Researcher: A glutamate on a loop of the target sits beside a strand and a hydrophobic patch. The target is a DUF2283 domain-containing protein from Actinomycetes, possibly just one domain of it: MPSFVVEYNRRTGAVHVTEFATSGEGVRRRLELERVRVNKDIEIVSLVSDSIETVRRTHSRYFARELAPQ

The starting binder is a nanobody, numbered sequentially rather than by an antibody scheme: QVQLVESGGGLVQAGGSLRLSCAASGLTVSKYTMAWFRRAPGKEREFVAAIKAFFGNTRYADSVKGRFTISRDHAKNTVSLQMNSLRPEDTAVYYCAAVHGRITRGFYNPENYDYWGQGTRVTVSA

Co-folded model of the target and the binder:
Amino acid sequence: MPSFVVEYNRRTGAVHVTEFATSGEGVRRRLELERVRVNKDIEIVSLVSDSIETVRRTHSRYFARELAPQ
Amino acid sequence: QVQLVESGGGLVQAGGSLRLSCAASGLTVSKYTMAWFRRAPGKEREFVAAIKAFFGNTRYADSVKGRFTISRDHAKNTVSLQMNSLRPEDTAVYYCAAVHGRITRGFYNPENYDYWGQGTRVTVSA
């Protein structure tokens, strides 16, 4: 099952979402990001989900500022 | 190993059209944010267009809006730039660039892209 690593800046709303084929790859990526993280406004999570669409539905705050696409 | 290869550049008269293509290997284009940048002689690289990972939202530099269209083809694993109504100021080397995942900010900044092609030259004559 895929996993999605989300880096979310709570202050600015900036988001970076990456997809990995497995949960282990997602956890590894999260640990790499946590190792170098110095900005406490940045939230890093690894989510196991069947799709990015499910992540958007269940974690909508990561996509709220993109709901008015061009 | 990731590789991006641009093609489709050439010489065209003002008002004409060209279609650039970027063939990707070692990555799946729909899971990457893909972009086109260009560099005119004596100038720094500038953002042209991007298509974001996953949902395929597109962004354009103001100077090309309405004239250029970025698209991707999952089956061919390519990203294309359709350039219409070309002007002499569009003359540049065009580069395909990629970064893993979807980013909401900084997509216009070349320093945020990890993979780059070698470029394809576009010359627009008056």

How do they meet?

Modeller: All structures and binding outcomes here come from computation, and none is measured. The binder's CDR3 runs along the target strand, making backbone hydrogen bonds with Val15, His16 and Val17, while binder Arg102 pairs with that loop glutamate, Glu66. In CDR2, Phe54 and Phe55 cover the patch around target Ile52. In CDR1, Lys31 reaches target Glu19.

Researcher: Call the best design so far the template. What does the binder replacement p.Gly101Ser do? This CDR3 glycine only grazes target His16, Val17 and Thr18.

Modeller: Predicted binding is much weaker. The mutant has no reliable docked structure, so I can only infer that a side chain crowds the strand or disturbs the loop's shape.

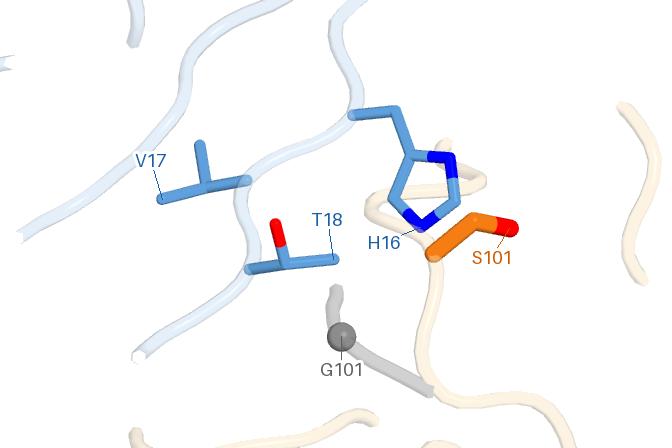
The p.Gly101Ser mutant overlaid on the template's pose, with the old residue gray, the new orange, and target His16, Val17 and Thr18 blue. These views use one predicted model apiece and draw its polar contacts as dashes; the text follows the consensus of the predictions, so the two can differ.

Researcher: And p.Arg102Tyr? Besides its salt bridge to target Glu66, the arginine pairs backbones with Val17.

Modeller: Predicted affinity rises, and this becomes the template. Tyrosine keeps the backbone bond, hydrogen-bonds to Glu66 and lies against target Val15, Val17, Phe63 and Glu66. Binder Asn57 also gains a bond to Glu66. The ring probably suits the hydrophobic surface while still offering the glutamate a polar partner.

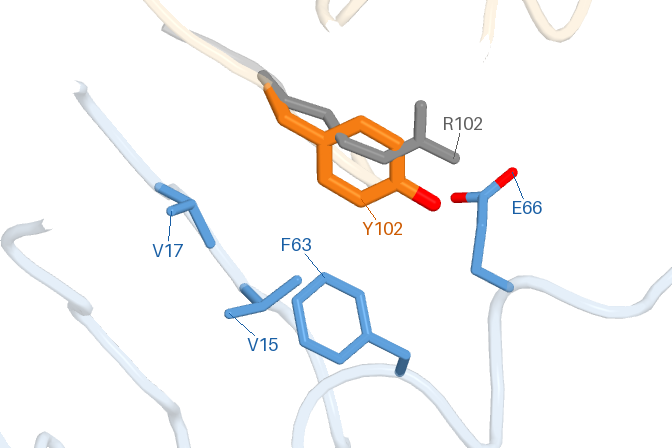
The p.Arg102Tyr replacement with target Val15, Val17, Phe63 and Glu66.

Researcher: What about p.Thr58Ser/p.Gly101Leu/p.Tyr102Leu? It changes that tyrosine, the glycine by the strand, and a CDR2 threonine with no lasting target contact.

Modeller: Predicted affinity falls steeply, and no dependable complex emerges. Bulk at 101 and loss of the ring are both plausible causes, but their effects cannot be separated here.

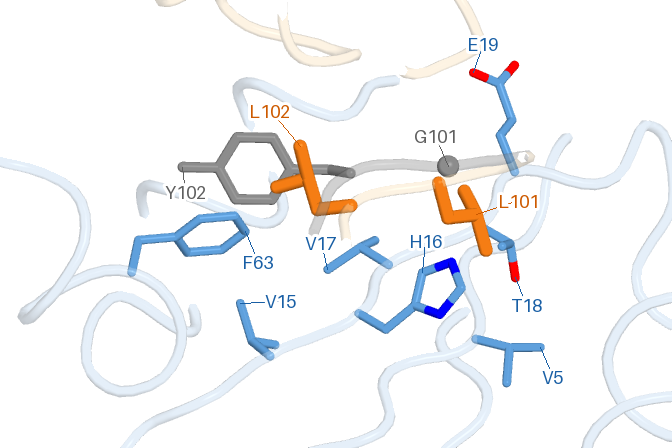
The p.Gly101Leu/p.Tyr102Leu replacements overlaid on the template's pose, near target Val15, His16, Val17 and Phe63.

Researcher: Take p.Arg59Tyr/p.Tyr102Arg/p.Arg105Glu. Binder Arg59 forms a salt bridge with target Glu66, which Tyr102 also contacts. Arg105 bonds to the backbone of target Thr12, touches Thr12 and Ala14, and lies near Arg65.

Modeller: This mutant has far weaker predicted binding and no trustworthy placement. Undoing the favorable tyrosine probably contributes, though the other replacements may too.

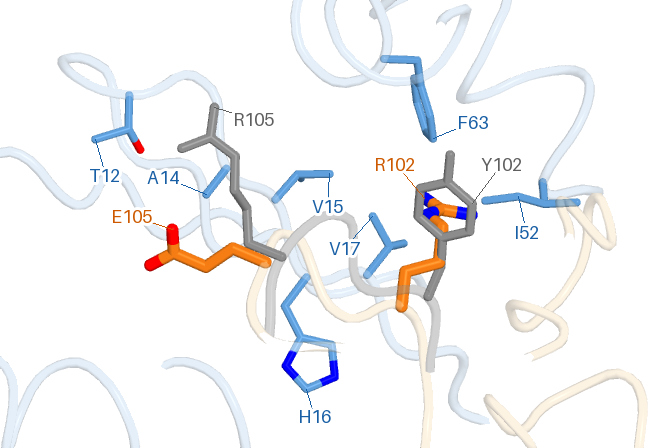
The p.Tyr102Arg/p.Arg105Glu replacements overlaid on the template's pose, near target Thr12, Ala14, Val15 and Phe63.

Researcher: How does p.Gly101Ser, beside the target strand, fare with Tyr102 present?

Modeller: Predicted binding is again much weaker. Serine and binder His100 gain hydrogen bonds to target Thr18, but His100 loses its backbone bond to His16. Target Glu66 loses its bond from Asn57 and its packing with Tyr102. The new bonds seem to come at the cost of shifting the loop.

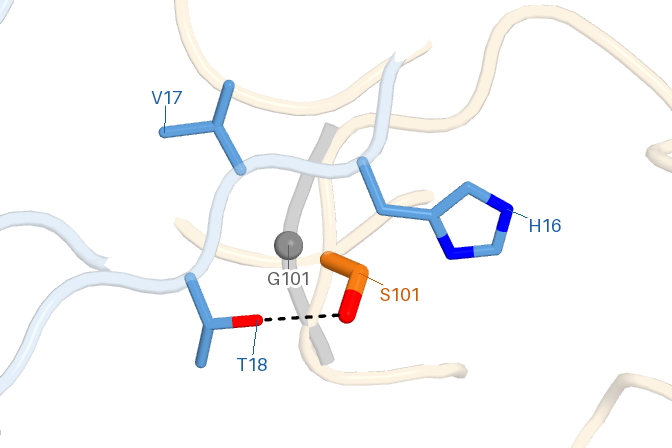
The p.Gly101Ser replacement beside target His16, Val17 and Thr18.

Researcher: What of p.Arg105Ser? The arginine contacts target Thr12 and Ala14, close to the like charge of Arg65.

Modeller: Predicted affinity is about unchanged, so the template stays. Serine just brushes Ala14, and binder Asn57 loses its bond to target Glu66. Relief of charge repulsion may offset the lost contacts, or they may be worth little.

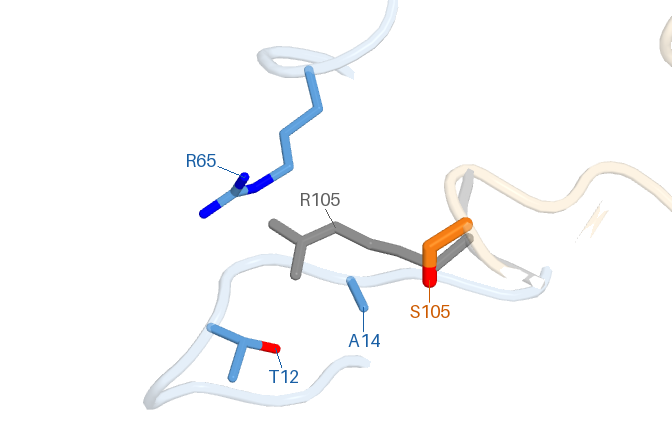
The p.Arg105Ser replacement with target Thr12, Ala14 and Arg65.

Researcher: And p.Tyr102Ala, where the tyrosine meets target Val15, Val17, Phe63 and Glu66?

Modeller: There is a large fall in predicted affinity, with no credible binding mode. Alanine could still make the backbone bond, which suggests that the tyrosine side chain itself matters.

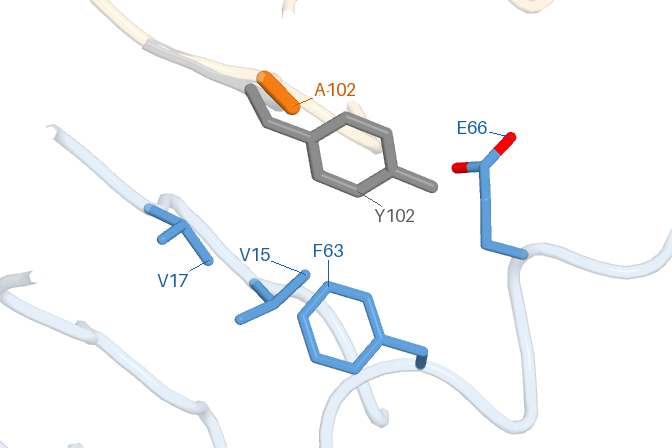
The p.Tyr102Ala mutant overlaid on the template's pose, with target Val15, Val17, Phe63 and Glu66.

Researcher: What happens with p.Gly101Tyr, putting a ring where glycine skims target His16 through Thr18?

Modeller: Binding is predicted to be far weaker, and the placement is uncertain. A position that does not accommodate serine probably has no room for tyrosine.

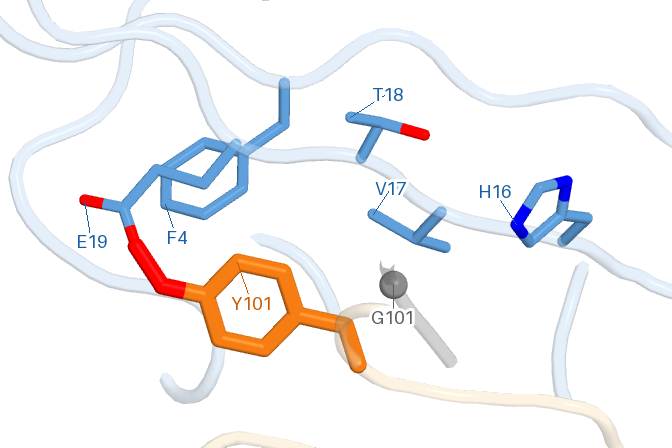
The p.Gly101Tyr replacement with target Phe4 and His16 through Glu19.

Researcher: In CDR1, Lys31 rests against target Glu19 and forms a salt bridge with it. What does p.Lys31Asn do?

Modeller: Predicted affinity falls sharply, leaving no well-defined complex. Asparagine is shorter and neutral, so it likely lacks both the reach and the charge to hold that glutamate.

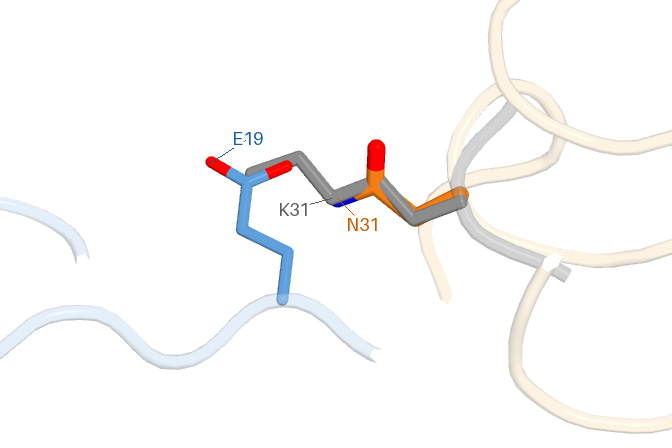
The p.Lys31Asn replacement beside target Glu19.

Researcher: And p.Phe54Leu? This CDR2 ring sits among target Phe4, Val17, Glu19 and Ile52.

Modeller: The result is much weaker predicted binding. Leucine retains only Val17 and Ile52, and binder Lys31 stops packing against Glu19. Hydrophobicity alone seems insufficient, as the broad ring spans a surface that leucine cannot.

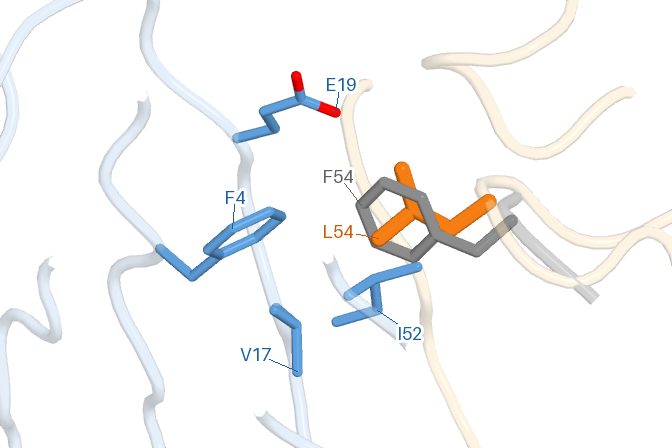
The p.Phe54Leu replacement among target Phe4, Val17, Glu19 and Ile52.

Researcher: Binder Thr104 hydrogen-bonds to the backbone of target Val15 and presses against Val15 and Glu66. How about p.Thr104Arg?

Modeller: Predicted affinity falls a long way. Arginine keeps the backbone pairing and reaches the backbones of target Gly13 and Ala64, but gives up threonine's side-chain bond to Val15. Binder Phe54 also loses target Phe4, and both Asn57 and Tyr102 lose contacts with Glu66. The long side chain probably unsettles the wider fit.

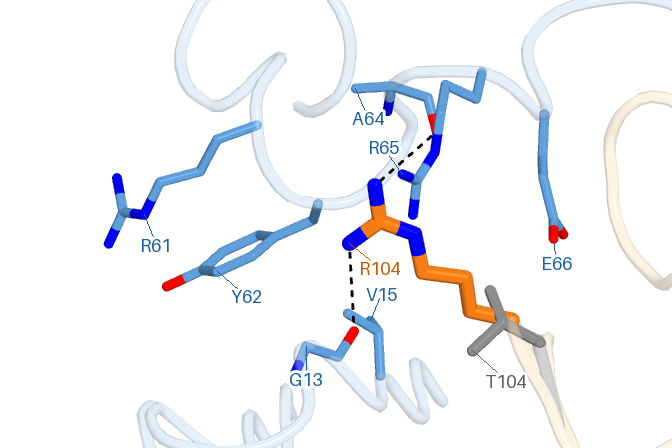
The p.Thr104Arg replacement with target Gly13, Val15, Ala64 and Glu66.

Researcher: Consider p.Arg59Tyr/p.Thr104Ser/p.Asn109Gly. Arg59 pairs with target Glu66, Thr104 contacts Val15 and Glu66, and Asn109 in CDR3 has no persistent target partner.

Modeller: Predicted binding is stronger, and all three replacements enter the template. Ser104 keeps the bonds to Val15, Tyr59 lightly touches target Leu67, and Gly109 has no steady contact. Binder Arg105 gains a bond to the backbone of target Arg65, while Phe55 loses target Phe63 and Asn57 its bond to Glu66. This mutant alone cannot assign the credit.

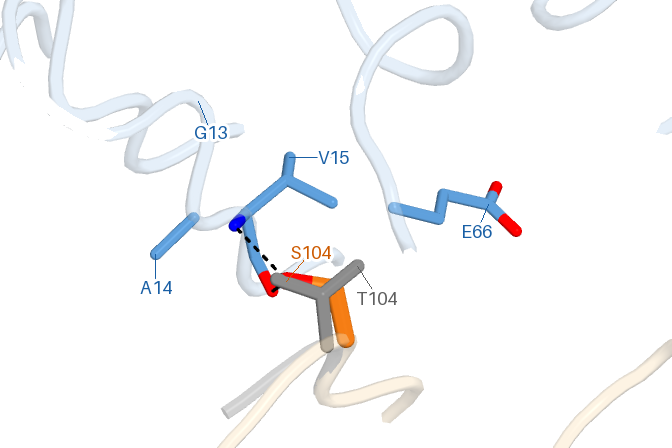
The p.Thr104Ser replacement with target Gly13, Ala14, Val15 and Glu66.

Researcher: Then what does p.Ser104Thr do alone, at that contact with target Val15?

Modeller: It makes predicted binding much weaker, so serine matters in this template. Threonine keeps the same bonds and adds packing against target Glu66, so the contacts do not explain the loss. Its extra methyl might constrain the loop.

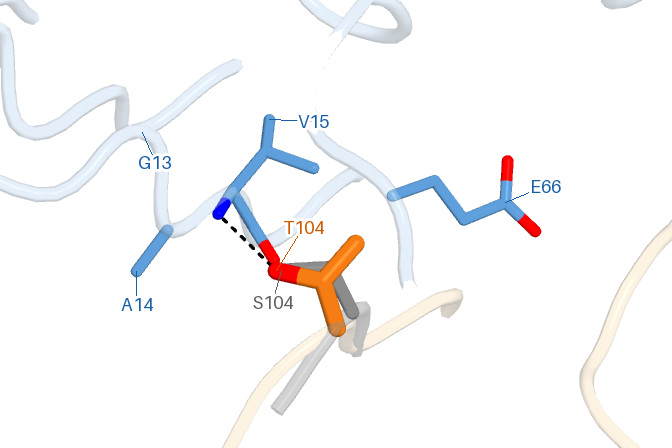
The p.Ser104Thr replacement with target Gly13, Ala14, Val15 and Glu66.

Researcher: And p.Ser104Val, where the serine hydroxyl bonds to the backbone of target Val15?

Modeller: Predicted affinity falls heavily, and no reliable arrangement appears. Valine branches like threonine and has no hydroxyl, which fits a preference for a small hydrogen-bonding side chain.

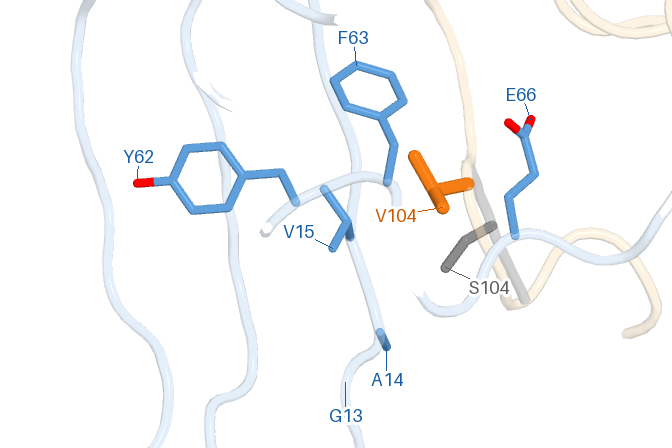
The p.Ser104Val replacement near target Val15, Tyr62, Phe63 and Glu66.

Researcher: What about p.Gly101Asp, at the glycine's faint contact with target His16, Val17 and Thr18?

Modeller: Far weaker binding is predicted, without a convincing pose. Since serine and tyrosine also fare poorly, limited space or a need for glycine's backbone freedom is a likelier explanation than charge.

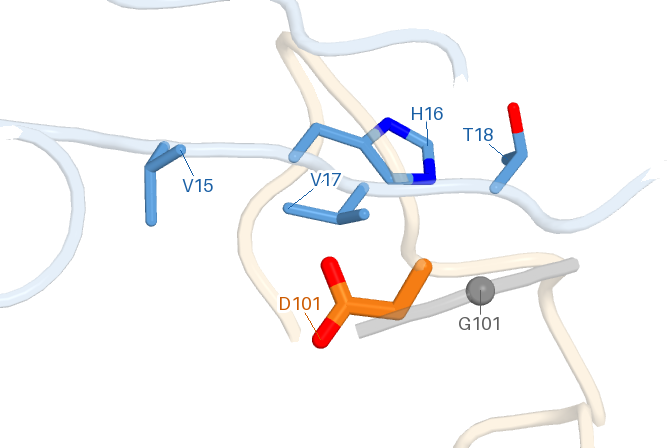
The p.Gly101Asp mutant overlaid on the template's pose, beside target Val15 through Thr18.

Researcher: Binder Phe55 now leans on the target's helical residues Ile52, Glu53 and Arg56. What follows from p.Phe55Trp?

Modeller: Predicted affinity rises, and Trp55 joins the template. It keeps Ile52 and Arg56 and exchanges Glu53 for target Phe63, although binder Tyr102 loses its packing with Glu66. The larger ring plausibly bridges the hydrophobic patch more fully.

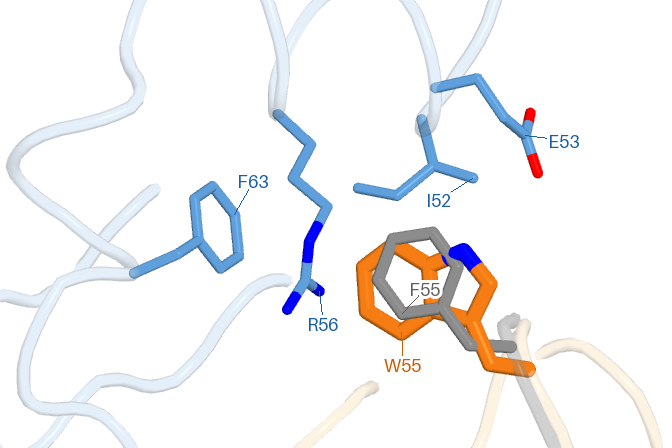
The p.Phe55Trp replacement with target Ile52, Glu53, Arg56 and Phe63.

Researcher: And p.Lys31Tyr/p.Phe54Leu/p.Arg105Val? Lys31 pairs with target Glu19, and Phe54 covers Phe4, Val17, Glu19 and Ile52. Arg105 now bonds to the backbones of target Thr12, Arg65 and Glu66 and touches Ala14 and Ala68.

Modeller: Predicted binding is far weaker, with no secure docking. Replacing Lys31 or Phe54 is already costly in single mutants, so both are suspects. Valine's share is unknown.

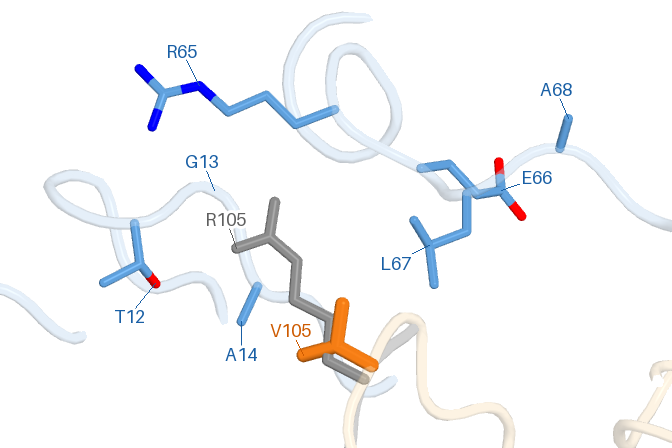
The p.Arg105Val replacement near target Thr12, Ala14 and Arg65 through Ala68.

Researcher: How does p.Arg105Gln fare, given arginine's bonds to those target loops?

Modeller: Predicted affinity holds roughly level, and the template keeps arginine. Glutamine still touches target Ala14 and bonds to the Glu66 backbone, suggesting that positive charge is dispensable here.

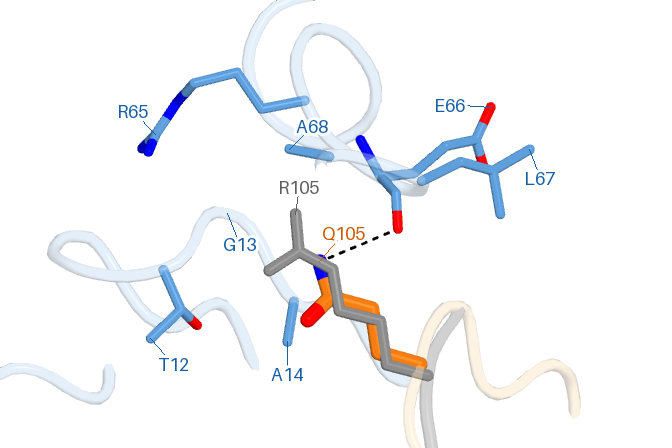
The p.Arg105Gln replacement near target Thr12, Ala14 and Glu66.

Researcher: And p.Arg105Leu, starting from the same loop contacts?

Modeller: Predicted binding is weaker. Leucine rests against target Ala14 and Leu67 but makes no hydrogen bonds. With glutamine tolerated here and serine in an earlier template, the position appears to prefer a polar side chain.

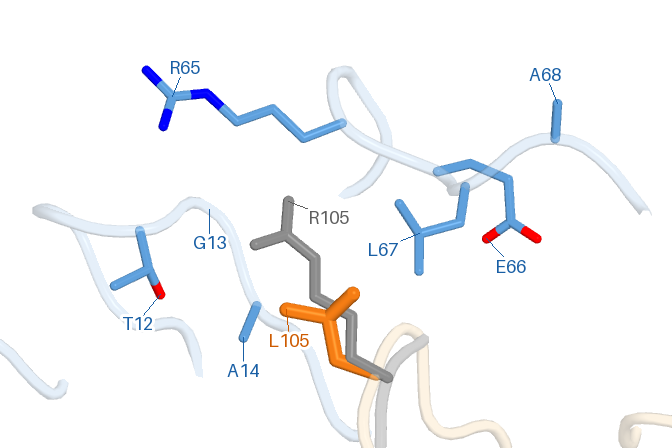
The p.Arg105Leu replacement near target Ala14, Glu66 and Leu67.

Researcher: Which design is best overall?

Modeller: The template carrying p.Phe55Trp/p.Arg59Tyr/p.Arg102Tyr/p.Thr104Ser/p.Asn109Gly has much stronger predicted binding than the start, and a confidently modelled interface. Its sequence is: QVQLVESGGGLVQAGGSLRLSCAASGLTVSKYTMAWFRRAPGKEREFVAAIKAFWGNTYYADSVKGRFTISRDHAKNTVSLQMNSLRPEDTAVYYCAAVHGYISRGFYGPENYDYWGQGTRVTVSA

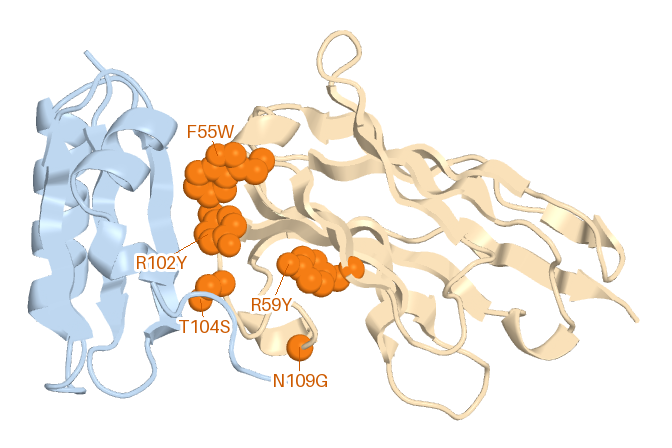
The whole final complex, with the target pale blue, the binder pale orange, and side chains that differ from the start as orange spheres.

Researcher: What does this target want from a binder?

Modeller: The predictions favor a CDR3 that lies closely along the target strand, with glycine at 101, tyrosine at 102 to meet target Val15 and Glu66, and a small serine at 104 bonding to the target backbone. Binder His100 and Ile103 also contact the strand, but no mutant tests them.

They also favor broad aromatic rings on the hydrophobic patch, phenylalanine at binder position 54 and tryptophan at 55, and lysine at 31 to pair with target Glu19. Position 105 accepts several polar residues, while the separate contributions of binder Tyr59 and Gly109 remain unresolved.

They disfavor every side chain tried at 101, branched or long residues at 104, leucine at 105, and losing the rings at 54 and 102 or the lysine at 31.